Student: How does a binder grip an exposed strand where greasy side chains sit among acidic ones? That is the problem posed by the HMA domain of the Bacillus subtilis cadmium, zinc and cobalt-transporting ATPase.

The target is: VKQEYVLDGLDCSNCARKIENGVKGIKGINGCAVNFAASTLTVSADGKEEQWVTNKVEKKVKSIDPHVT

The starting nanobody is: QVQLQESGGGLVQPGGSLRLSCAASGFTFSNYLMSWVRQAPEKGLEWVSTISRKGNHTYYKDSVKGRFTVSRDNAKNTLYLQMNSLKPEDAAQYYCARAKYAILGLGGGNYDLRGQGTQVTVSS

Here is the predicted structure of the unmutated complex.
Amino acid sequence: VKQEYVLDGLDCSNCARKIENGVKGIKGINGCAVNFAASTLTVSADGKEEQWVTNKVEKKVKSIDPHVT
Amino acid sequence: QVQLQESGGGLVQPGGSLRLSCAASGFTFSNYLMSWVRQAPEKGLEWVSTISRKGNHTYYKDSVKGRFTVSRDNAKNTLYLQMNSLKPEDAAQYYCARAKYAILGLGGGNYDLRGQGTQVTVSS
């Protein structure tokens, strides 16, 4: 599955890079890209359900920058 | 009581314009990303647009980019959708929705609050 998330409140390019690298490291994630200017995160996770991906991404993002929703 | 109430729909000719409004009450409007979704006859719920909490980032379905503009007024607890250059395929019941997750492109399952909708009809 491929989903695009809004990283609302993202205001630091280093935080964007940490989020991208952290999410990319989640087992089961095939690809990940953060667009800092648009405040979006695109995630690909073949063979995984939307809810599974959303839960994993949410936890990872909160651990890196709790101000991001 | 938590609610969203859409208004501003109507009948317009192709190429016409409408401005939809959504009045929010019973919750802290400025804490939520808000979306417009729509449903045409014989079709599922389709995502149209999302706006960030502060209104500084807006996101659109590709087929409406350049024609629709989402905005919000957090002081008035109101969400807006300006629809220009309307096409027959835009005809639908339009709903204002509060997103459960900040996910783009989902028409259903992601929203924990939605209004009754307002009808947009485009006829030649």
């Amino acid at each position: 599955v491929k989903q695009e998330y809004v990283l609302d409140g993202l205001d630091c390019s280093n935080c964007a890079r940490k989020i991208e690298n952290g999410v990319k490291g989640i087992k089961g994630i095939n690809g990940c890209a953060v667009n800092f200017a648009a405040s979006t995160l695109t995630v690909s996770a073949d063979g995984k359900e939307e809810q599974w991906v959303t839960n994993k991404v949410e936890k990872k993002v909160k651990s890196i920058d709790p101000h991001v929703t | 009581q938590v609610q969203l109430q859409e208004s501003g729909g109507g009948l317009v000719q192709p190429g016409g314009s409408l401005r939809l409004s959504c009045a929010a009450s019973g919750f802290t409007f400025s804490n939520y990303l808000m979306s417009w979704v729509r449903q045409a006859p014989e079709k599922g719920l389709e995502w149209v647009s999302t706006i960030s909490r502060k209104g500084n980032h807006t996101y659109y379905k590709d087929s409406v980019k350049g024609r629709f503009t989402v905005s919000r007024d957090n002081a008035k607890n109101t969400l807006y959708l300006q629809m220009n250059s309307l096409k027959p395929e835009d005809a639908a019941q339009y709903y204002c929705a509060r997103a459960k997750y900040a996910i783009l492109g989902l028409g259903g399952g992601n929203y924990d609050l939605r209004g009754q909708g307002t009808q947009v009809t485009v006829s030649s």

Tutor: Every structure and outcome here comes from computation, with no affinity measured. Numbering is sequential along each chain. Initially, the binder's CDR3 pairs its backbone with target E4 and V6, while R53 in CDR2 forms a salt bridge with target D8.

Student: Take binder mutations S52->N and G105->L. The serine grazes target D8, and the glycine has no steady partner.

Tutor: This variant ranks far higher and becomes the reference, on which further mutations are made. The pose shifts: N52 hydrogen-bonds to D8, and L105 lies against target Q3, Y5 and E50. Either mutation could be responsible.

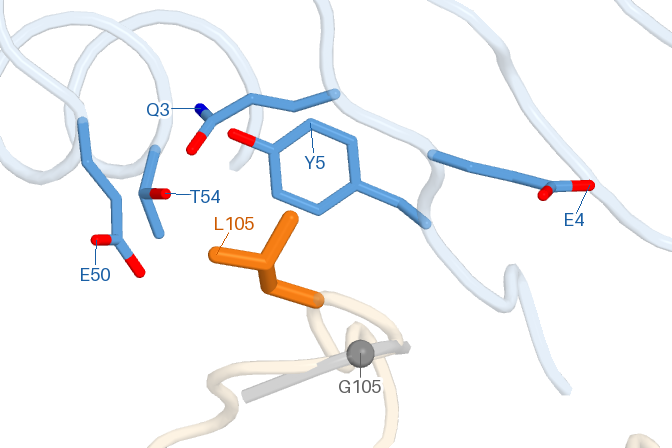
G105->L near target Q3, Y5 and E50, with the old binder overlaid on the new pose (old residue gray, new orange, target blue). These views use one predicted model apiece and draw its polar contacts as dashes; some don't hold up in repeat predictions, and the text doesn't count them.

Student: What about H57->R, A102->R, L104->I and L105->V? H57 touches target A38, A102 and L104 make backbone bonds to D8 and V6, and L105 sits as described.

Tutor: The ranking hardly moves, so the reference stays. In a shifted pose, R57 forms a salt bridge with D8 and R102 bonds to target E58, but binder L33, N52 and R53 lose some contact with D8. Gains and losses may cancel.

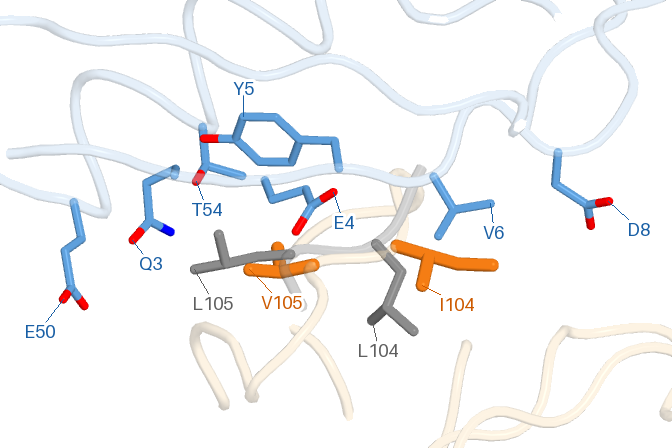
L105->V and L104->I beside target Y5, V6 and D8.

Student: And T50->I, R53->I, Y101->N and G108->N? R53 holds target D8, Y101 and G108 skim E58 and E50, and T50 has no stable contact.

Tutor: They rank far lower, with no reliable placement of the binder. Losing the arginine's salt bridge is a plausible cause, though it isn't isolated.

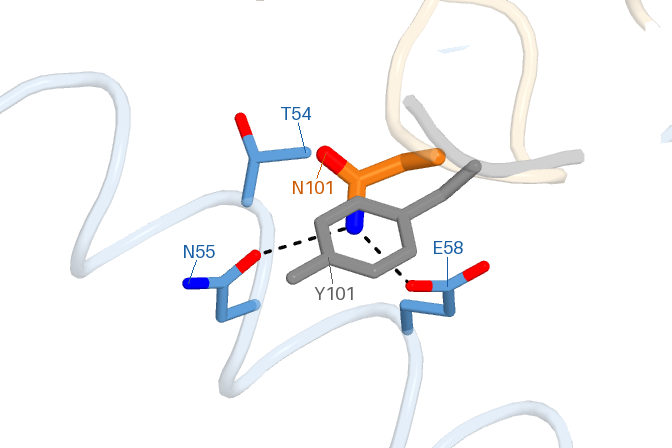
Y101->N in an overlay with target T54, N55 and E58.

Student: What does I103->L do? The isoleucine lies among target Y5, L7, E58, V61 and V68.

Tutor: It ranks slightly higher and is carried forward. Leucine touches Y5, V57 and E58 and adds a backbone hydrogen bond to E58. Branching farther from the backbone may suit this space between strand and helix.

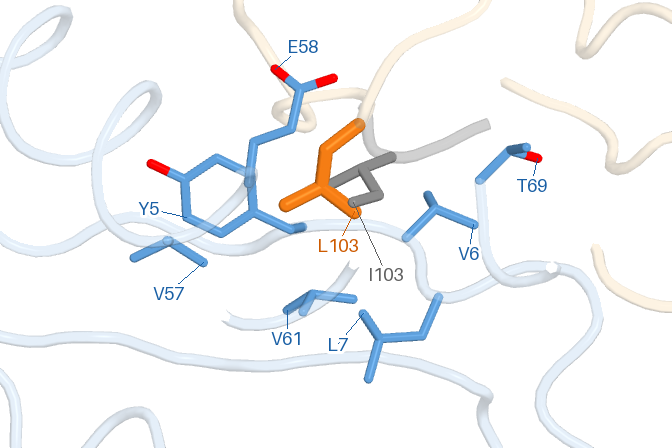
I103->L among target Y5, V57 and E58.

Student: How about N31->D, at a CDR1 position with no lasting target contact?

Tutor: That ranks lower. The aspartate finds no partner either, while binder H57 and L105 let go of target A38 and E50. Local contacts don't explain why.

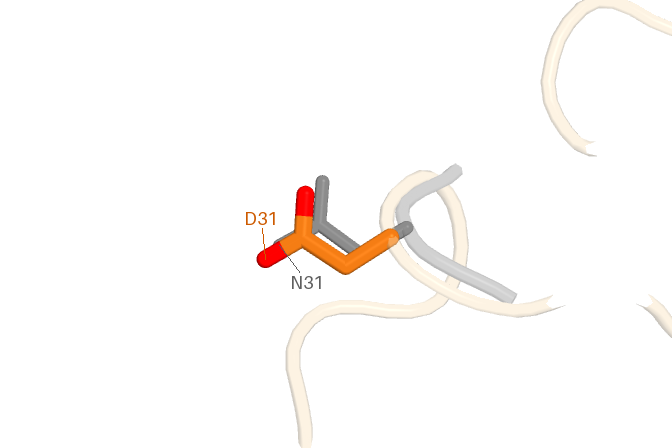
N31->D, with no target residue near enough to draw.

Student: Consider N52->S, L104->Y, L105->N and G109->H. N52 bonds to target D8, L104 to V6, L105 covers Q3, Y5 and E50, and G109 is free.

Tutor: The variant ranks about level and isn't kept. S52 loses the D8 bond, but Y104 rests on V6 and N105 hydrogen-bonds to Q3, perhaps compensating.

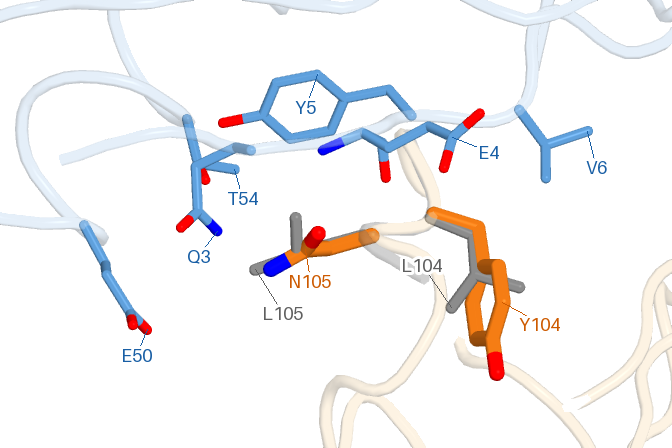
L105->N and L104->Y beside target Q3, Y5 and V6.

Student: What of L33->I with N52->Y? L33 leans on target V6 and D8, and N52 bonds to D8.

Tutor: The pair ranks far lower, and no dependable pose emerges. Tyrosine may crowd D8, or isoleucine may fit poorly; their effects can't be separated.

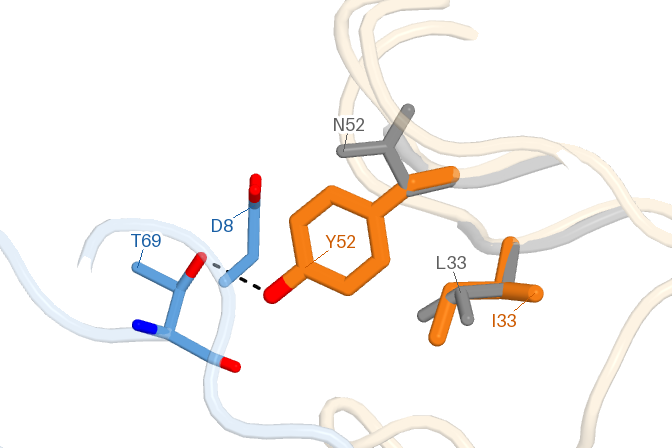
N52->Y and L33->I in an overlay with target D8 and T69.

Student: And L104->F with G109->D? L104 pairs with the backbone of target V6, while G109 lacks a steady contact.

Tutor: It probably ranks lower. F104 keeps that pairing and adds packing against V6, and D109 stays unengaged. Losses elsewhere, including binder L103's bond to E58, might outweigh the gain.

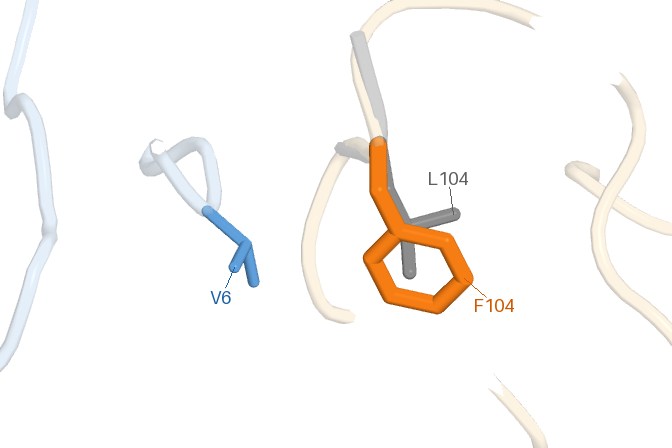
L104->F next to target V6.

Student: Suppose we take A102->H and L106->E. A102 now only brushes target E58 and T69; L106 pairs with E4's backbone and contacts E4 and V6.

Tutor: That variant ranks far lower. The pose shifts, H102 pairs with V6, and E106 ends up near target E50. Like-charge repulsion and lost leucine packing are likely costs, although histidine may contribute.

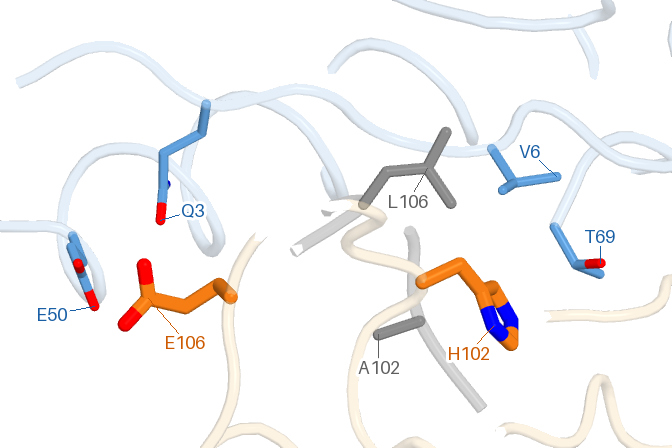
L106->E and A102->H in an overlay with target V6, E50 and T69.

Student: What happens with H57->R and L104->Y, where the old residues meet target A38 and V6's backbone?

Tutor: The rank is essentially unchanged, and the reference stands. R57 hydrogen-bonds to target A37 and S39, and Y104 settles against V6, but binder L106 loses its V6 contact. The tyrosine may simply trade one contact for another.

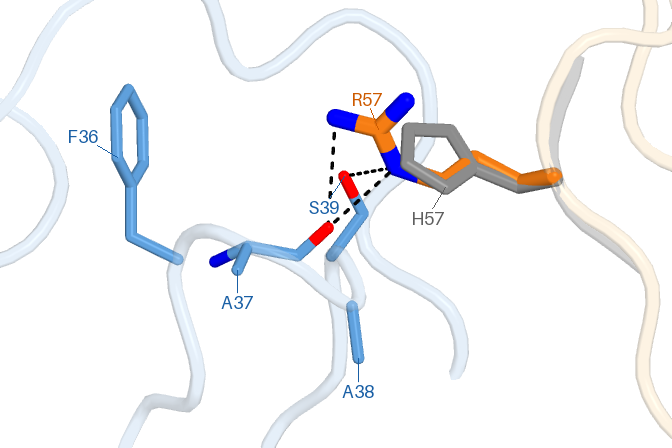
H57->R near target A37, A38 and S39.

Student: How do N52->S, N56->G, Y101->L and A102->R fare? N52 bonds to target D8, N56 is free, Y101 rests on T69, and A102 grazes E58 and T69.

Tutor: Together they rank lower. R102 gains a salt bridge to E58, but S52 gives up the D8 bond and L101 leaves T69. The new charge pair apparently can't offset the other changes.

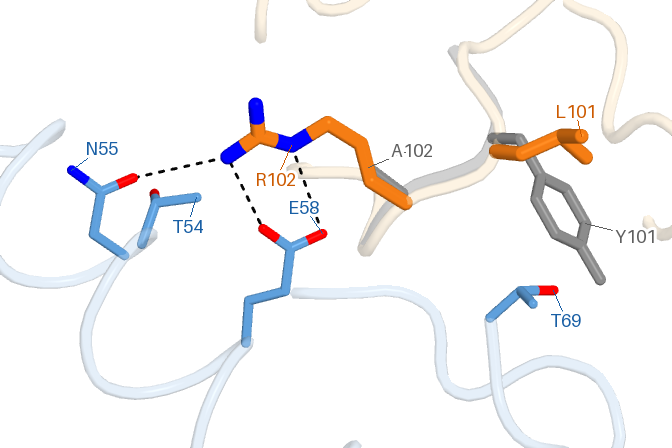
A102->R and Y101->L near target N55, E58 and T69.

Student: And L103->T, replacing the leucine against target Y5, V57 and E58?

Tutor: It ranks lower. Threonine reaches Y5, L7 and E58, but loses V57 and the backbone bond to E58. A larger, nonpolar side chain seems preferable here.

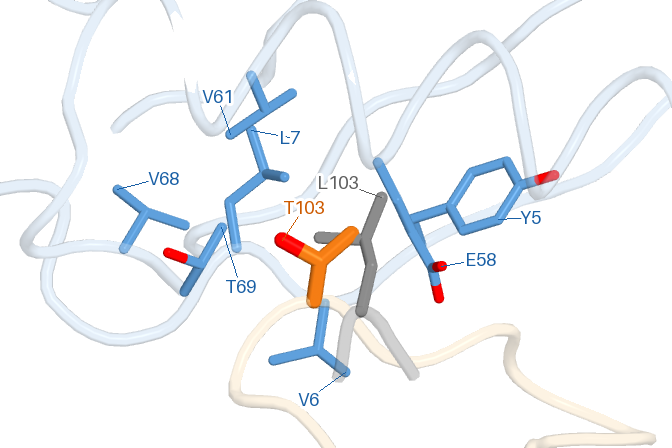
L103->T among target Y5, L7 and E58.

Student: Y101->F removes the hydroxyl from a ring touching target T69. What follows?

Tutor: The variant ranks far lower. The ring now meets target E58, and binder R53 loses its packing on D8 and its bond to that residue's backbone. The cost may therefore be indirect.

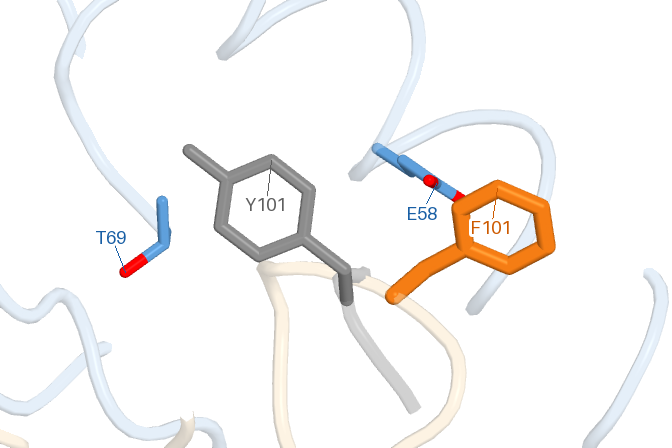
Y101->F with target E58 and T69.

Student: What about combining N31->D, Y101->F, L104->F and G109->D? Only Y101 and L104 have steady target partners, T69 and V6.

Tutor: The combination ranks higher and becomes the reference, although its parts rank lower, or probably lower, separately. F104 adds packing on V6, while D31, F101 and D109 make no lasting contact. The contacts don't explain this reversal.

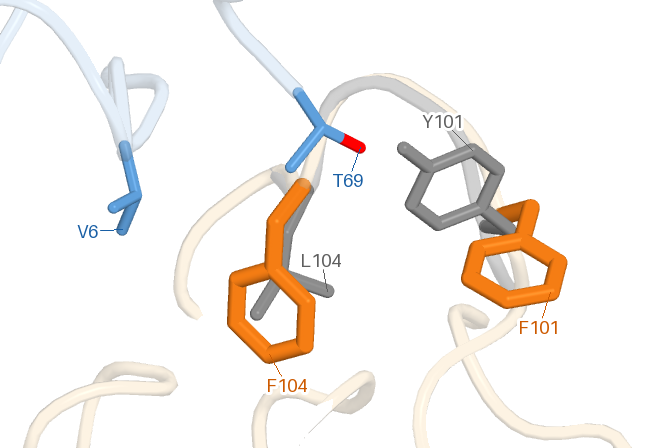
L104->F and Y101->F with target V6 and T69.

Student: Then R53->H, H57->Y, A102->T and F104->V? R53 grips target D8, H57 touches A38, A102 skims E58 and T69, and F104 covers V6.

Tutor: These rank far lower, leaving the binder's position uncertain. Losing R53 is again a suspect, since histidine is shorter and mostly uncharged, but the other mutations may share the blame.

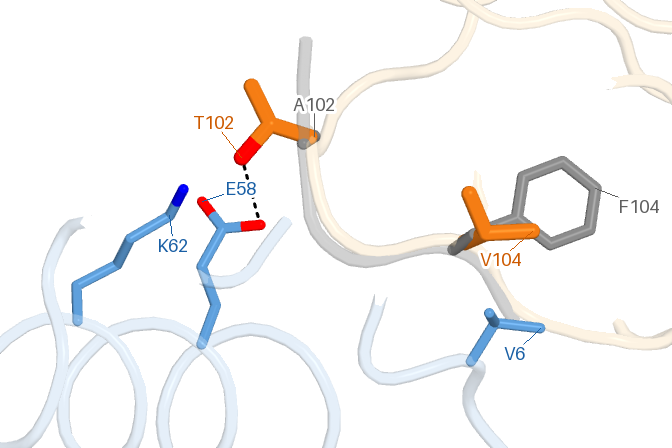
F104->V and A102->T near target V6, E58 and K62.

Student: And L105->V alone, shortening the side chain on target Q3, Y5 and E50?

Tutor: It ranks about the same, so leucine stays. Valine retains only Y5, suggesting that the other contacts add little.

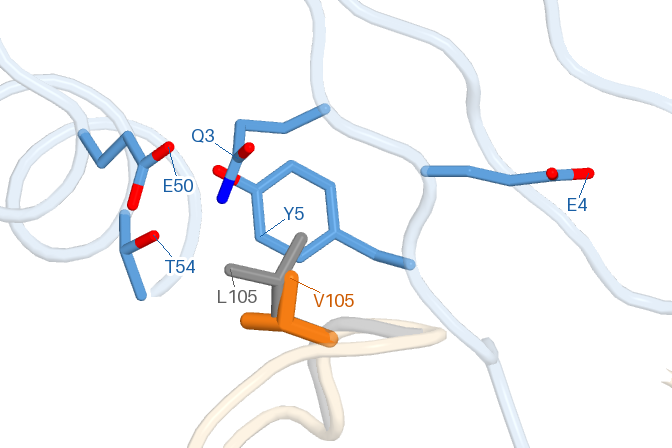
L105->V beside target Q3, Y5 and E50.

Student: Which design is best overall?

Tutor: The one carrying N31->D, S52->N, Y101->F, I103->L, L104->F, G105->L and G109->D. It ranks far higher than the start, with a confidently predicted interface.

Its sequence is: QVQLQESGGGLVQPGGSLRLSCAASGFTFSDYLMSWVRQAPEKGLEWVSTINRKGNHTYYKDSVKGRFTVSRDNAKNTLYLQMNSLKPEDAAQYYCARAKFALFLLGGDNYDLRGQGTQVTVSS

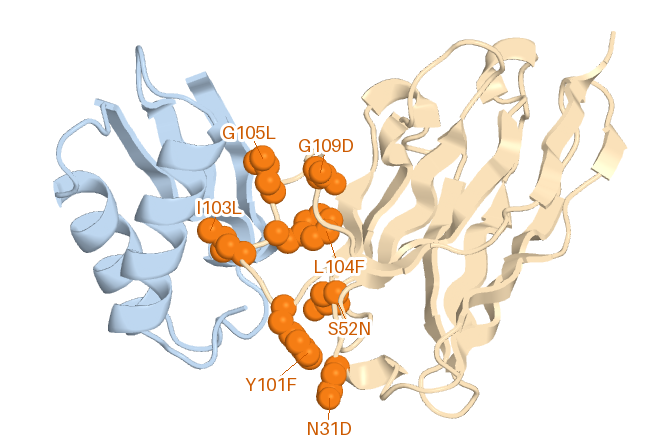
The final complex, with the target pale blue, the binder pale orange and mutated side chains as orange spheres.

Student: So what does this target want from a binder?

Tutor: The predictions favor polar partners around target D8: arginine at binder position 53 and asparagine at 52, though serine is tolerated there in one combination. Binder L33 and Y59 cover target V6, and H57 meets A38.

In CDR3, they favor backbone pairing from 104 and 106 to target V6 and E4, supported by mostly nonpolar side chains. That means leucine at 103 and 106, phenylalanine at 104 alongside its companion mutations, and a residue at 105 that reaches target Y5, such as leucine or valine.

They disfavor threonine at 103, and N31->D or Y101->F alone. Variants that replace R53, put a bulky ring at 52 or bring an acid at 106 near target E50 also look worth avoiding, although those mutations are only seen in combination.